A mostly loop-built surface that mixes exposed hydrophobic side chains with charged groups poses a chemical problem: a binder has to cover the greasy parts while giving the polar ones suitable partners. The site here belongs to a DUF4367 domain-containing protein from Anaerotignum, and the binder is a helical minibinder of 66 residues. All structures are models, so every effect on binding is a prediction, not a measurement.

Target sequence: MKKRKYVIALMVIGFIFLWNQEPPEGTGMTNRFIGTYVCETNPFYYITAYDDGIFYYYCEREGLYCKGNFREFAEHTYELAGKKINPQRIFCQDYTFQYLDGEVDLSFKKIDEIPMIVETVRELAK

Starting binder: DEFQRRRNFNELRSEASKALNRGESDEEIKARLRRKIEREGIDFDPEDFEDLMALVAERREYLRRR

A model of the two together, with the target as the first chain:
Amino acid sequence: MKKRKYVIALMVIGFIFLWNQEPPEGTGMTNRFIGTYVCETNPFYYITAYDDGIFYYYCEREGLYCKGNFREFAEHTYELAGKKINPQRIFCQDYTFQYLDGEVDLSFKKIDEIPMIVETVRELAK
Amino acid sequence: DEFQRRRNFNELRSEASKALNRGESDEEIKARLRRKIEREGIDFDPEDFEDLMALVAERREYLRRR
């Protein structure tokens, strides 16, 4: 009970920090995967990651709408999974990461620390 | 070039997000983006501007619900 109380308090403090301040780069308690990324070879492909552990992989022109989950299991390293998401681990330290879609290896680069998606993506992603 | 217009759109998207984070209203963001587009002669798909402002509105709504 006492340890659970401290864990809950730390989670609340972390969320308050994210909400009330510009996300500082380099903080060890901040999930740096959060934000919006664009594929370097095709600027119509996006990955958008939210602070609730949900991410979206999407391309409107191709009718691609995928929803997944992520968690940080080591510093700069995230485990991705989801119904239409290749289970994989990514390394994202310098605002870029490699993402496996089937057998295709894609390079994604962060364009925004704030996650934003259109309503169509939220509605269609599974 | 279609890819370059989309890269330009993605840059404008990033600018809008930074302005939102600074506390600018939708009208202030819209004015900022229009000034930047005109000043720099940015080539992008005009229909995308309304989509961009819809993204800003969705971000505000997302923050309100959390």

At the outset, the binder's first helix runs from the target's P43 and F44 to its I111 and D112, while the third helix covers the target's I114 to V118. Substitutions are always in the binder, and each variant is compared with the incumbent, the best design so far.

What does S14F/S17R do in the first helix? It is predicted to be severely damaging. In the incumbent, S14 hydrogen-bonds to the backbone of target I111, and S17 to target D112. The variant has no reliable placement on the target. Phenylalanine cannot make the serine's bond, and either larger side chain may crowd this close approach.

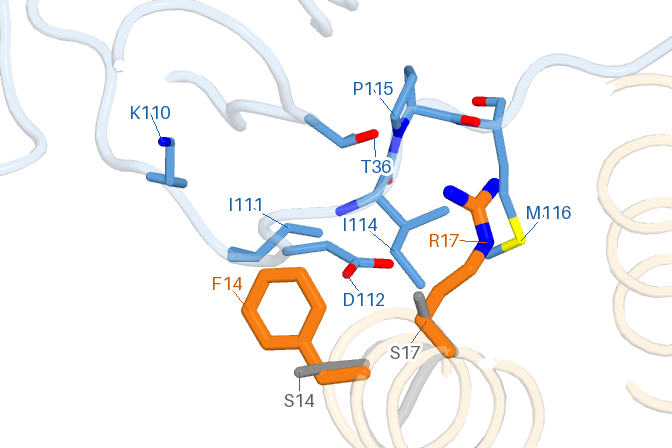
S14F/S17R near target I111 and D112, with old side chains in gray, new ones in orange and target residues in blue. Each close-up shows one of several predicted models, with close polar atoms joined by dashes; the description keeps to bonds found in a majority of the models.

How does N21Q/E58A fare? The calculation favors it, making it the incumbent. N21 rested against target I114, whereas Q21 has no persistent partner. At position 58, a salt bridge to target R122 gives way to alanine packing on target V121. Binder F9 also gains target V118, and R13 gains target T36 and I111, although Y62 leaves target Y50. The added packing may outweigh the lost contacts, but neither substitution can be credited alone.

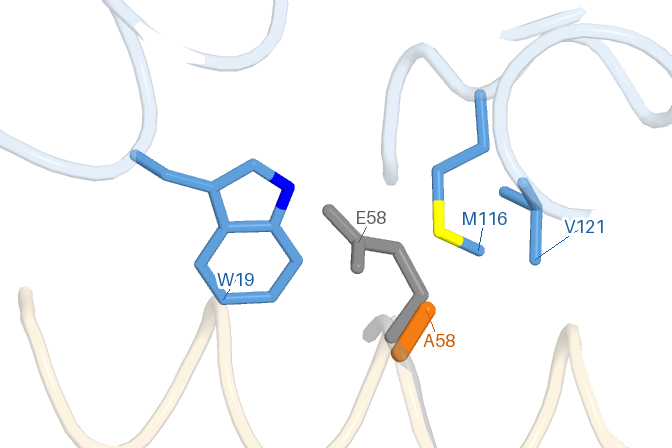
E58A beside target W19, M116 and V121.

What happens with A54L/E61S in the third helix? The pair is computed to be highly unfavorable. Binder A54 only grazed target V121, and binder E61 lay against target W19. The variant finds no dependable binding position. Leucine may be too bulky or serine too short, but such modest contacts do little to explain so large a loss.

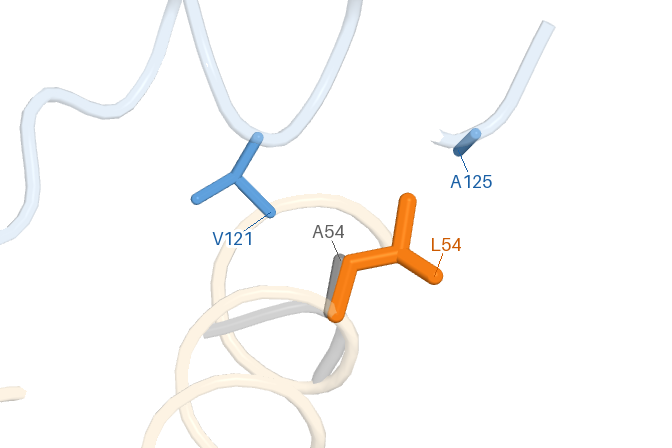
A54L next to target V121 and A125.

And R13A/R59N, which replaces two arginines? The calculation disfavors it. Both arginines formed salt bridges with target D112. R13 also packed against target T36 and I111 and hydrogen-bonded to the backbone of target M116, while A13 holds no lasting contact. N59 keeps target I114 but loses M116. The binder shifts, and its D51 and L55 shed contacts too. Removing so many interactions around one acidic residue plausibly loosens the fit.

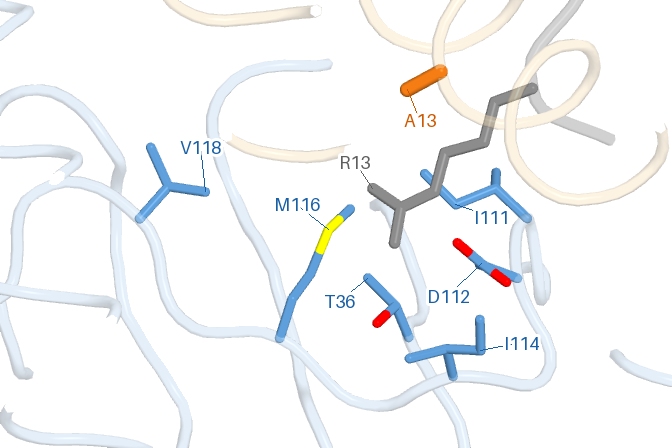
R13A among target T36, I111, D112 and M116.

What is the effect of D51N/L55W? The predicted damage is large, and the model cannot place the binder with confidence. Binder D51 touched target V118 and paired with target R122, while L55 nestled among target M116, V118 and V121. Asparagine gives up the charge, and tryptophan may overfill a patch that suits leucine.

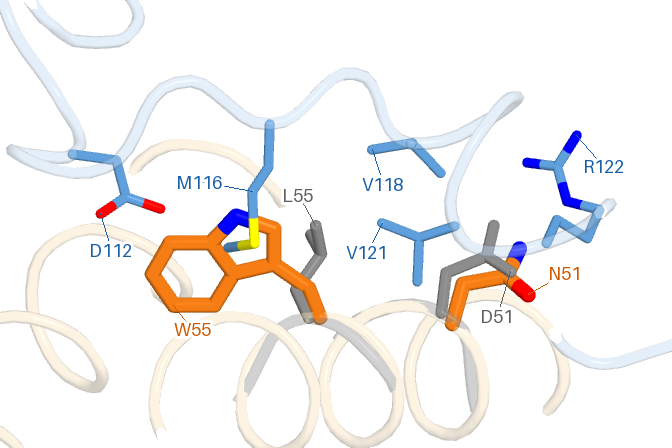
D51N/L55W facing target M116, V118, V121 and R122.

How does the binder respond to F3T/R13K? This variant is strongly disfavored by the calculation and has no clear docking position. F3 covered target N42, P43 and F44, a surface that a small threonine would probably leave exposed. Lysine preserves the charge of R13 but offers fewer hydrogen-bonding groups toward target D112 and the M116 backbone. Either change could be responsible.

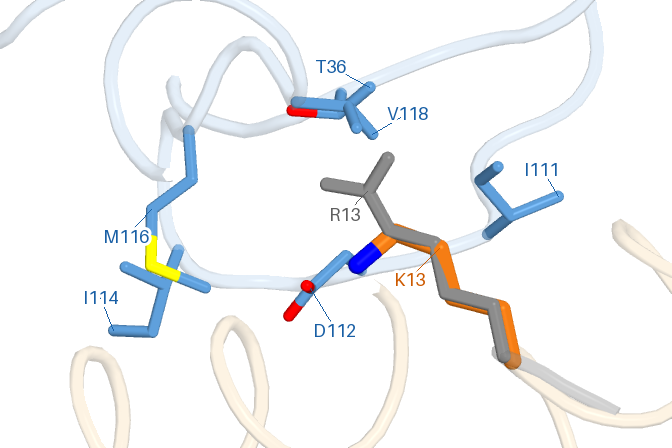
R13K near target T36, I111, D112 and M116.

What about F3E/R13Q at the same positions? It is computed to be very unfavorable, again without a trustworthy placement. Glutamate puts a charge where an aromatic ring lay against the target's proline and phenylalanine, and glutamine cannot form R13's salt bridge to target D112. Loss of the F3 ring is common to both variants, though neither isolates it.

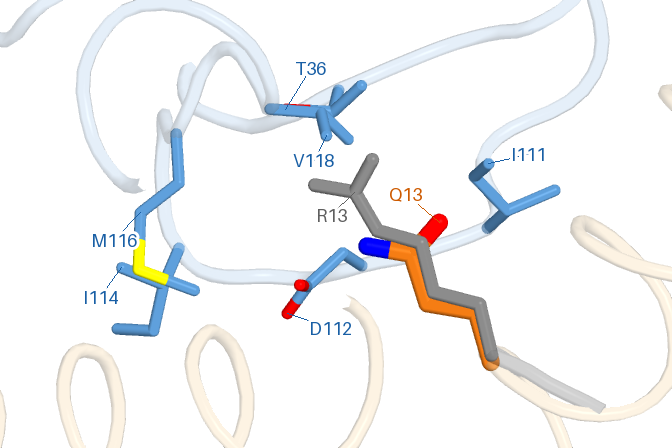
R13Q alongside target T36, I111, D112 and M116.

Where does N10Y/R65W lead? It is predicted to be highly damaging, and no convincing complex emerges. N10 hydrogen-bonded to target Y46 and the backbone of target P43, while packing on target Y46 and I111. A compact amide can donate and accept bonds in a tight space, which tyrosine probably cannot reproduce here. The variant also replaces R65, which leaned on target W19 and bonded to its backbone.

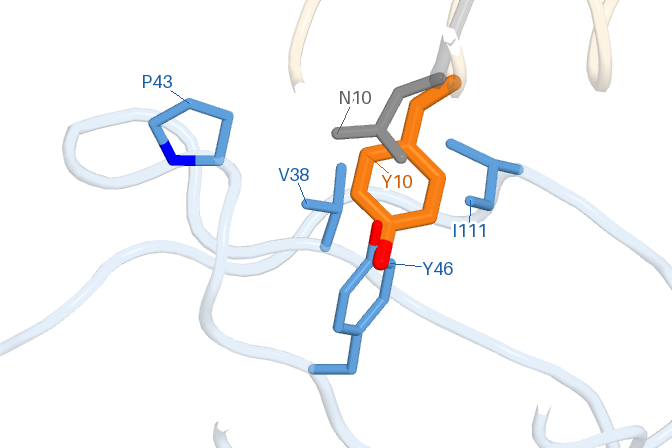
N10Y amid target V38, P43, Y46 and I111.

What comes of F9L/R59A? The pair is predicted to be advantageous and joins N21Q/E58A in the incumbent. L9 gives up F9's contact with target V118. A59 keeps target M116 but loses I114 and the salt bridge to D112. Meanwhile, binder R13 gains a hydrogen bond to target T36, S14 bonds to the target's I111 backbone, and S17 packs on target D112. Smaller side chains may let the first helix settle better, despite lost contacts at binder D51, L55 and R66.

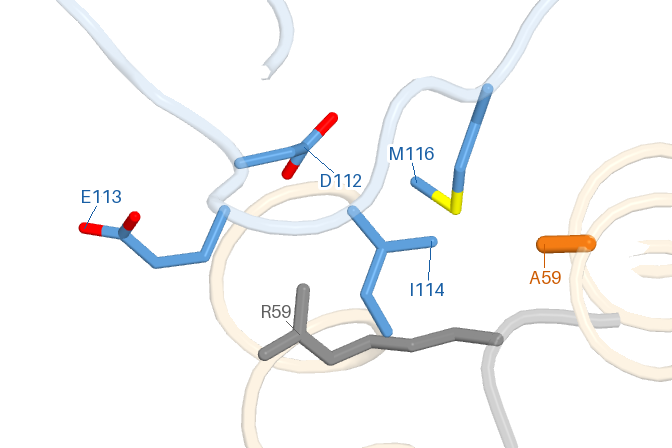
R59A opposite target D112, I114 and M116.

How is R13N/L63M judged? The calculation disfavors it heavily and yields no secure placement. R13 reached target T36, D112 and the backbone of M116, a span that asparagine may be too short to cover. L63 sat against target I114, and methionine, though still hydrophobic, is more flexible and differently shaped. The two effects cannot be separated.

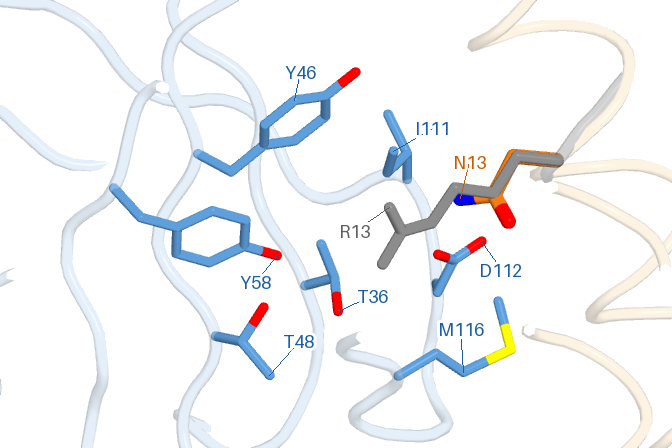
R13N with target T36, D112 and M116.

What does R13H/A59V bring? It is computed to be markedly unfavorable. H13 hydrogen-bonds to target D112 and packs on I111 and D112, but lacks the arginine's links to T36 and M116. V59 adds target I114 to its M116 contact. Elsewhere, binder L55 loses target V118, and Y62 loses its hydrogen bond to target D51. Extra local packing may therefore come at the expense of the third helix's overall fit.

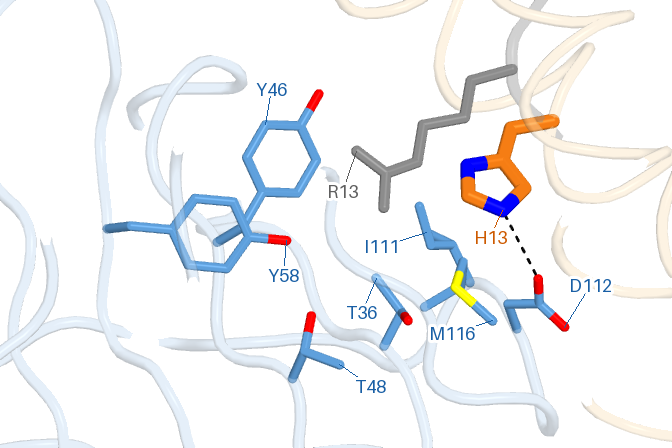
R13H close to target T36, I111, D112 and M116.

How does E2D/L63R turn out? Severe damage is predicted, with the binder's position left uncertain. E2 packed on target F44 and formed a salt bridge with target R61, and aspartate offers the same charge with less reach. At position 63, arginine brings a charge to where leucine met target I114, probably a poor match for that hydrocarbon side chain.

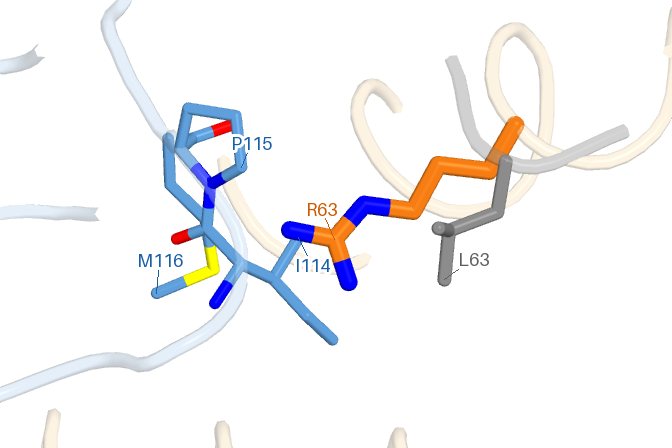
L63R by target I114, P115 and M116.

What follows from R13Q/R65Q? It is computed to be favorable and becomes the incumbent. Q13 trades the salt bridge for a hydrogen bond to target D112 and still packs on D112 and M116, though it lets go of T36. Position 65 has no stable contact before or after. Binder R6 gains packing on target Y46, and N10 on target V38. Position 13 thus need not be charged, and the earlier F3E/R13Q result may owe more to F3E, although the incumbent was different then.

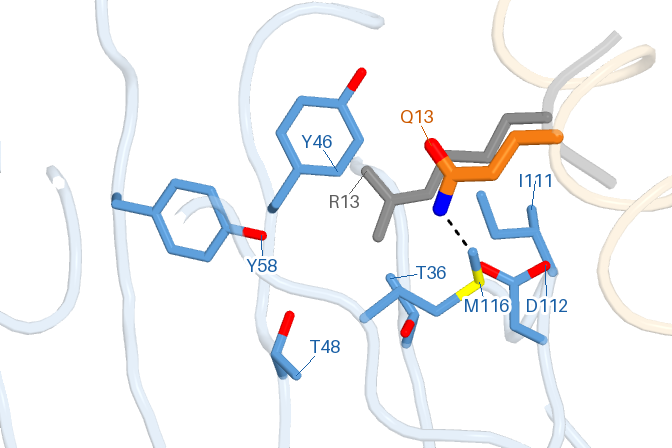
R13Q set against target T36, D112 and M116.

What does the model make of E2W/Y62L? The pair is predicted to be very damaging and gives no well-defined complex. Tryptophan removes the salt bridge from E2 to target R61. Y62 spread across target Y50, I114 and P115 and hydrogen-bonded to target D51. Leucine has neither the broad ring nor the hydroxyl, so both ends of the interface probably suffer.

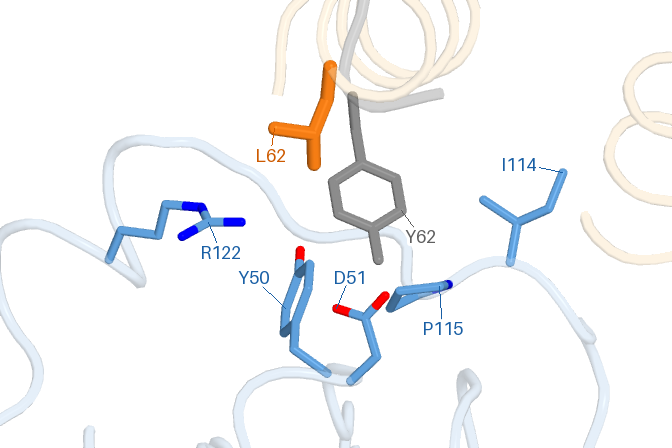
Y62L near target Y50, D51, I114 and P115.

How does E2D/V56Q compare? The calculation strongly disfavors it. D2 keeps the salt bridge to target R61, while Q56 loses valine's glancing contact with target M116. Binder R6 picks up target E60 but stops packing on Y46, and A59 gains target I114. N10 loses target V38, and Q13 loses target M116. Keeping the charge pair is not enough, perhaps because the first helix sits differently.

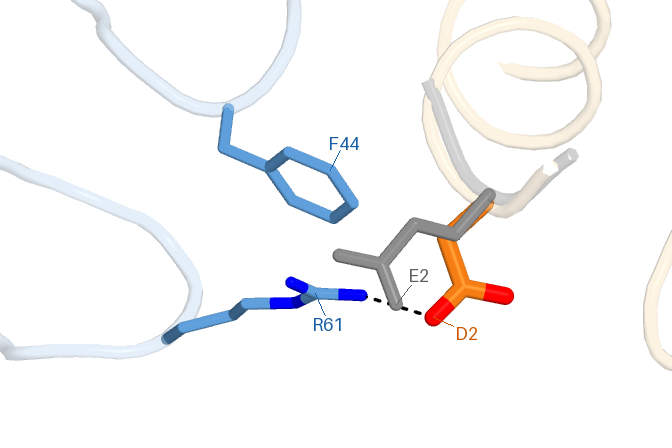
E2D with target F44 and R61.

What results from F3Y/S17G? It is computed to be deeply unfavorable, with no credible placement. Tyrosine retains the ring that covered target N42, P43 and F44, but adds a hydroxyl that may not fit. Glycine removes S17's hydrogen bond and packing with target D112, and also tends to destabilize helices. Either substitution could account for the loss.

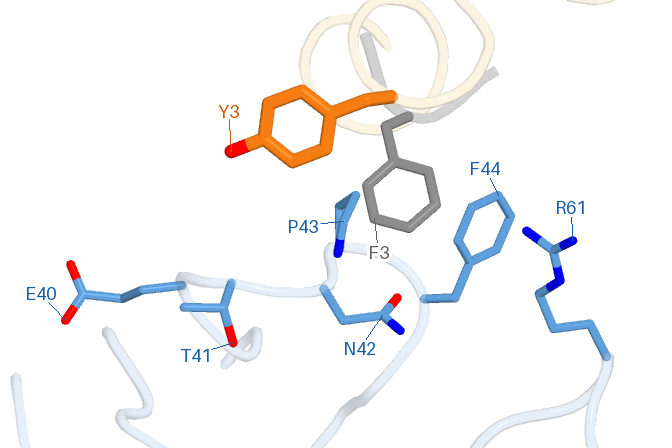
F3Y over target N42, P43 and F44.

What happens with E2L/L63D? It is predicted to be badly damaging, and the modeled binder finds no firm position. Leucine cannot replace E2's salt bridge to target R61, while aspartate puts a charge where L63 touched target I114. Each site receives chemistry that seems ill suited to its partner.

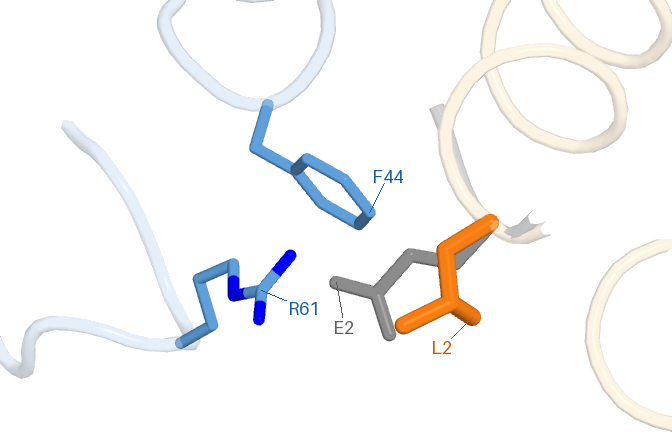
E2L beside target F44 and R61.

The best design overall carries F9L/R13Q/N21Q/E58A/R59A/R65Q. It is computed to be far more favorable than the start, and its interface is modeled with confidence.

Final binder: DEFQRRRNLNELQSEASKALQRGESDEEIKARLRRKIEREGIDFDPEDFEDLMALVAAAREYLRQR

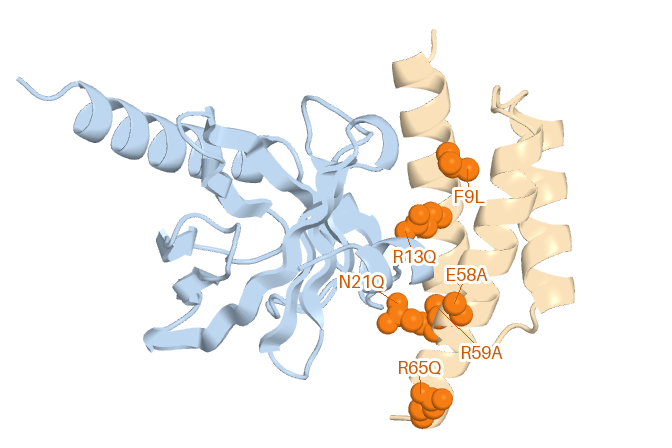
The final complex, with the target in pale blue, the binder in pale orange and the side chains that differ from the start as orange spheres.

Along the binder's first helix, the predictions favor glutamate at 2 for target R61 and phenylalanine at 3 over target N42, P43 and F44. R6 and R7, never varied, also lie on that loop. Modest polar side chains follow: asparagine at 10 for target Y46 and the P43 backbone, glutamine at 13 and serine at 17 for target D112, and serine at 14 for the target's I111 backbone.

Along the third helix, they favor hydrophobic cover of target I114 to V118, using leucine at 55 and 63, a small alanine at 59, and a tyrosine at 62 that also bonds to target D51. Alanine at 58 is part of the favored design as well.

They argue against bulk at binder positions 10, 14, 17 and 55, charge at 3 or 63, and replacing E2, F3 or Y62. Because every substitution came with a partner, these preferences remain inferences. All three favored variants give up a salt bridge while gaining contacts elsewhere, which suggests that this target rewards overall fit more than additional charge pairs.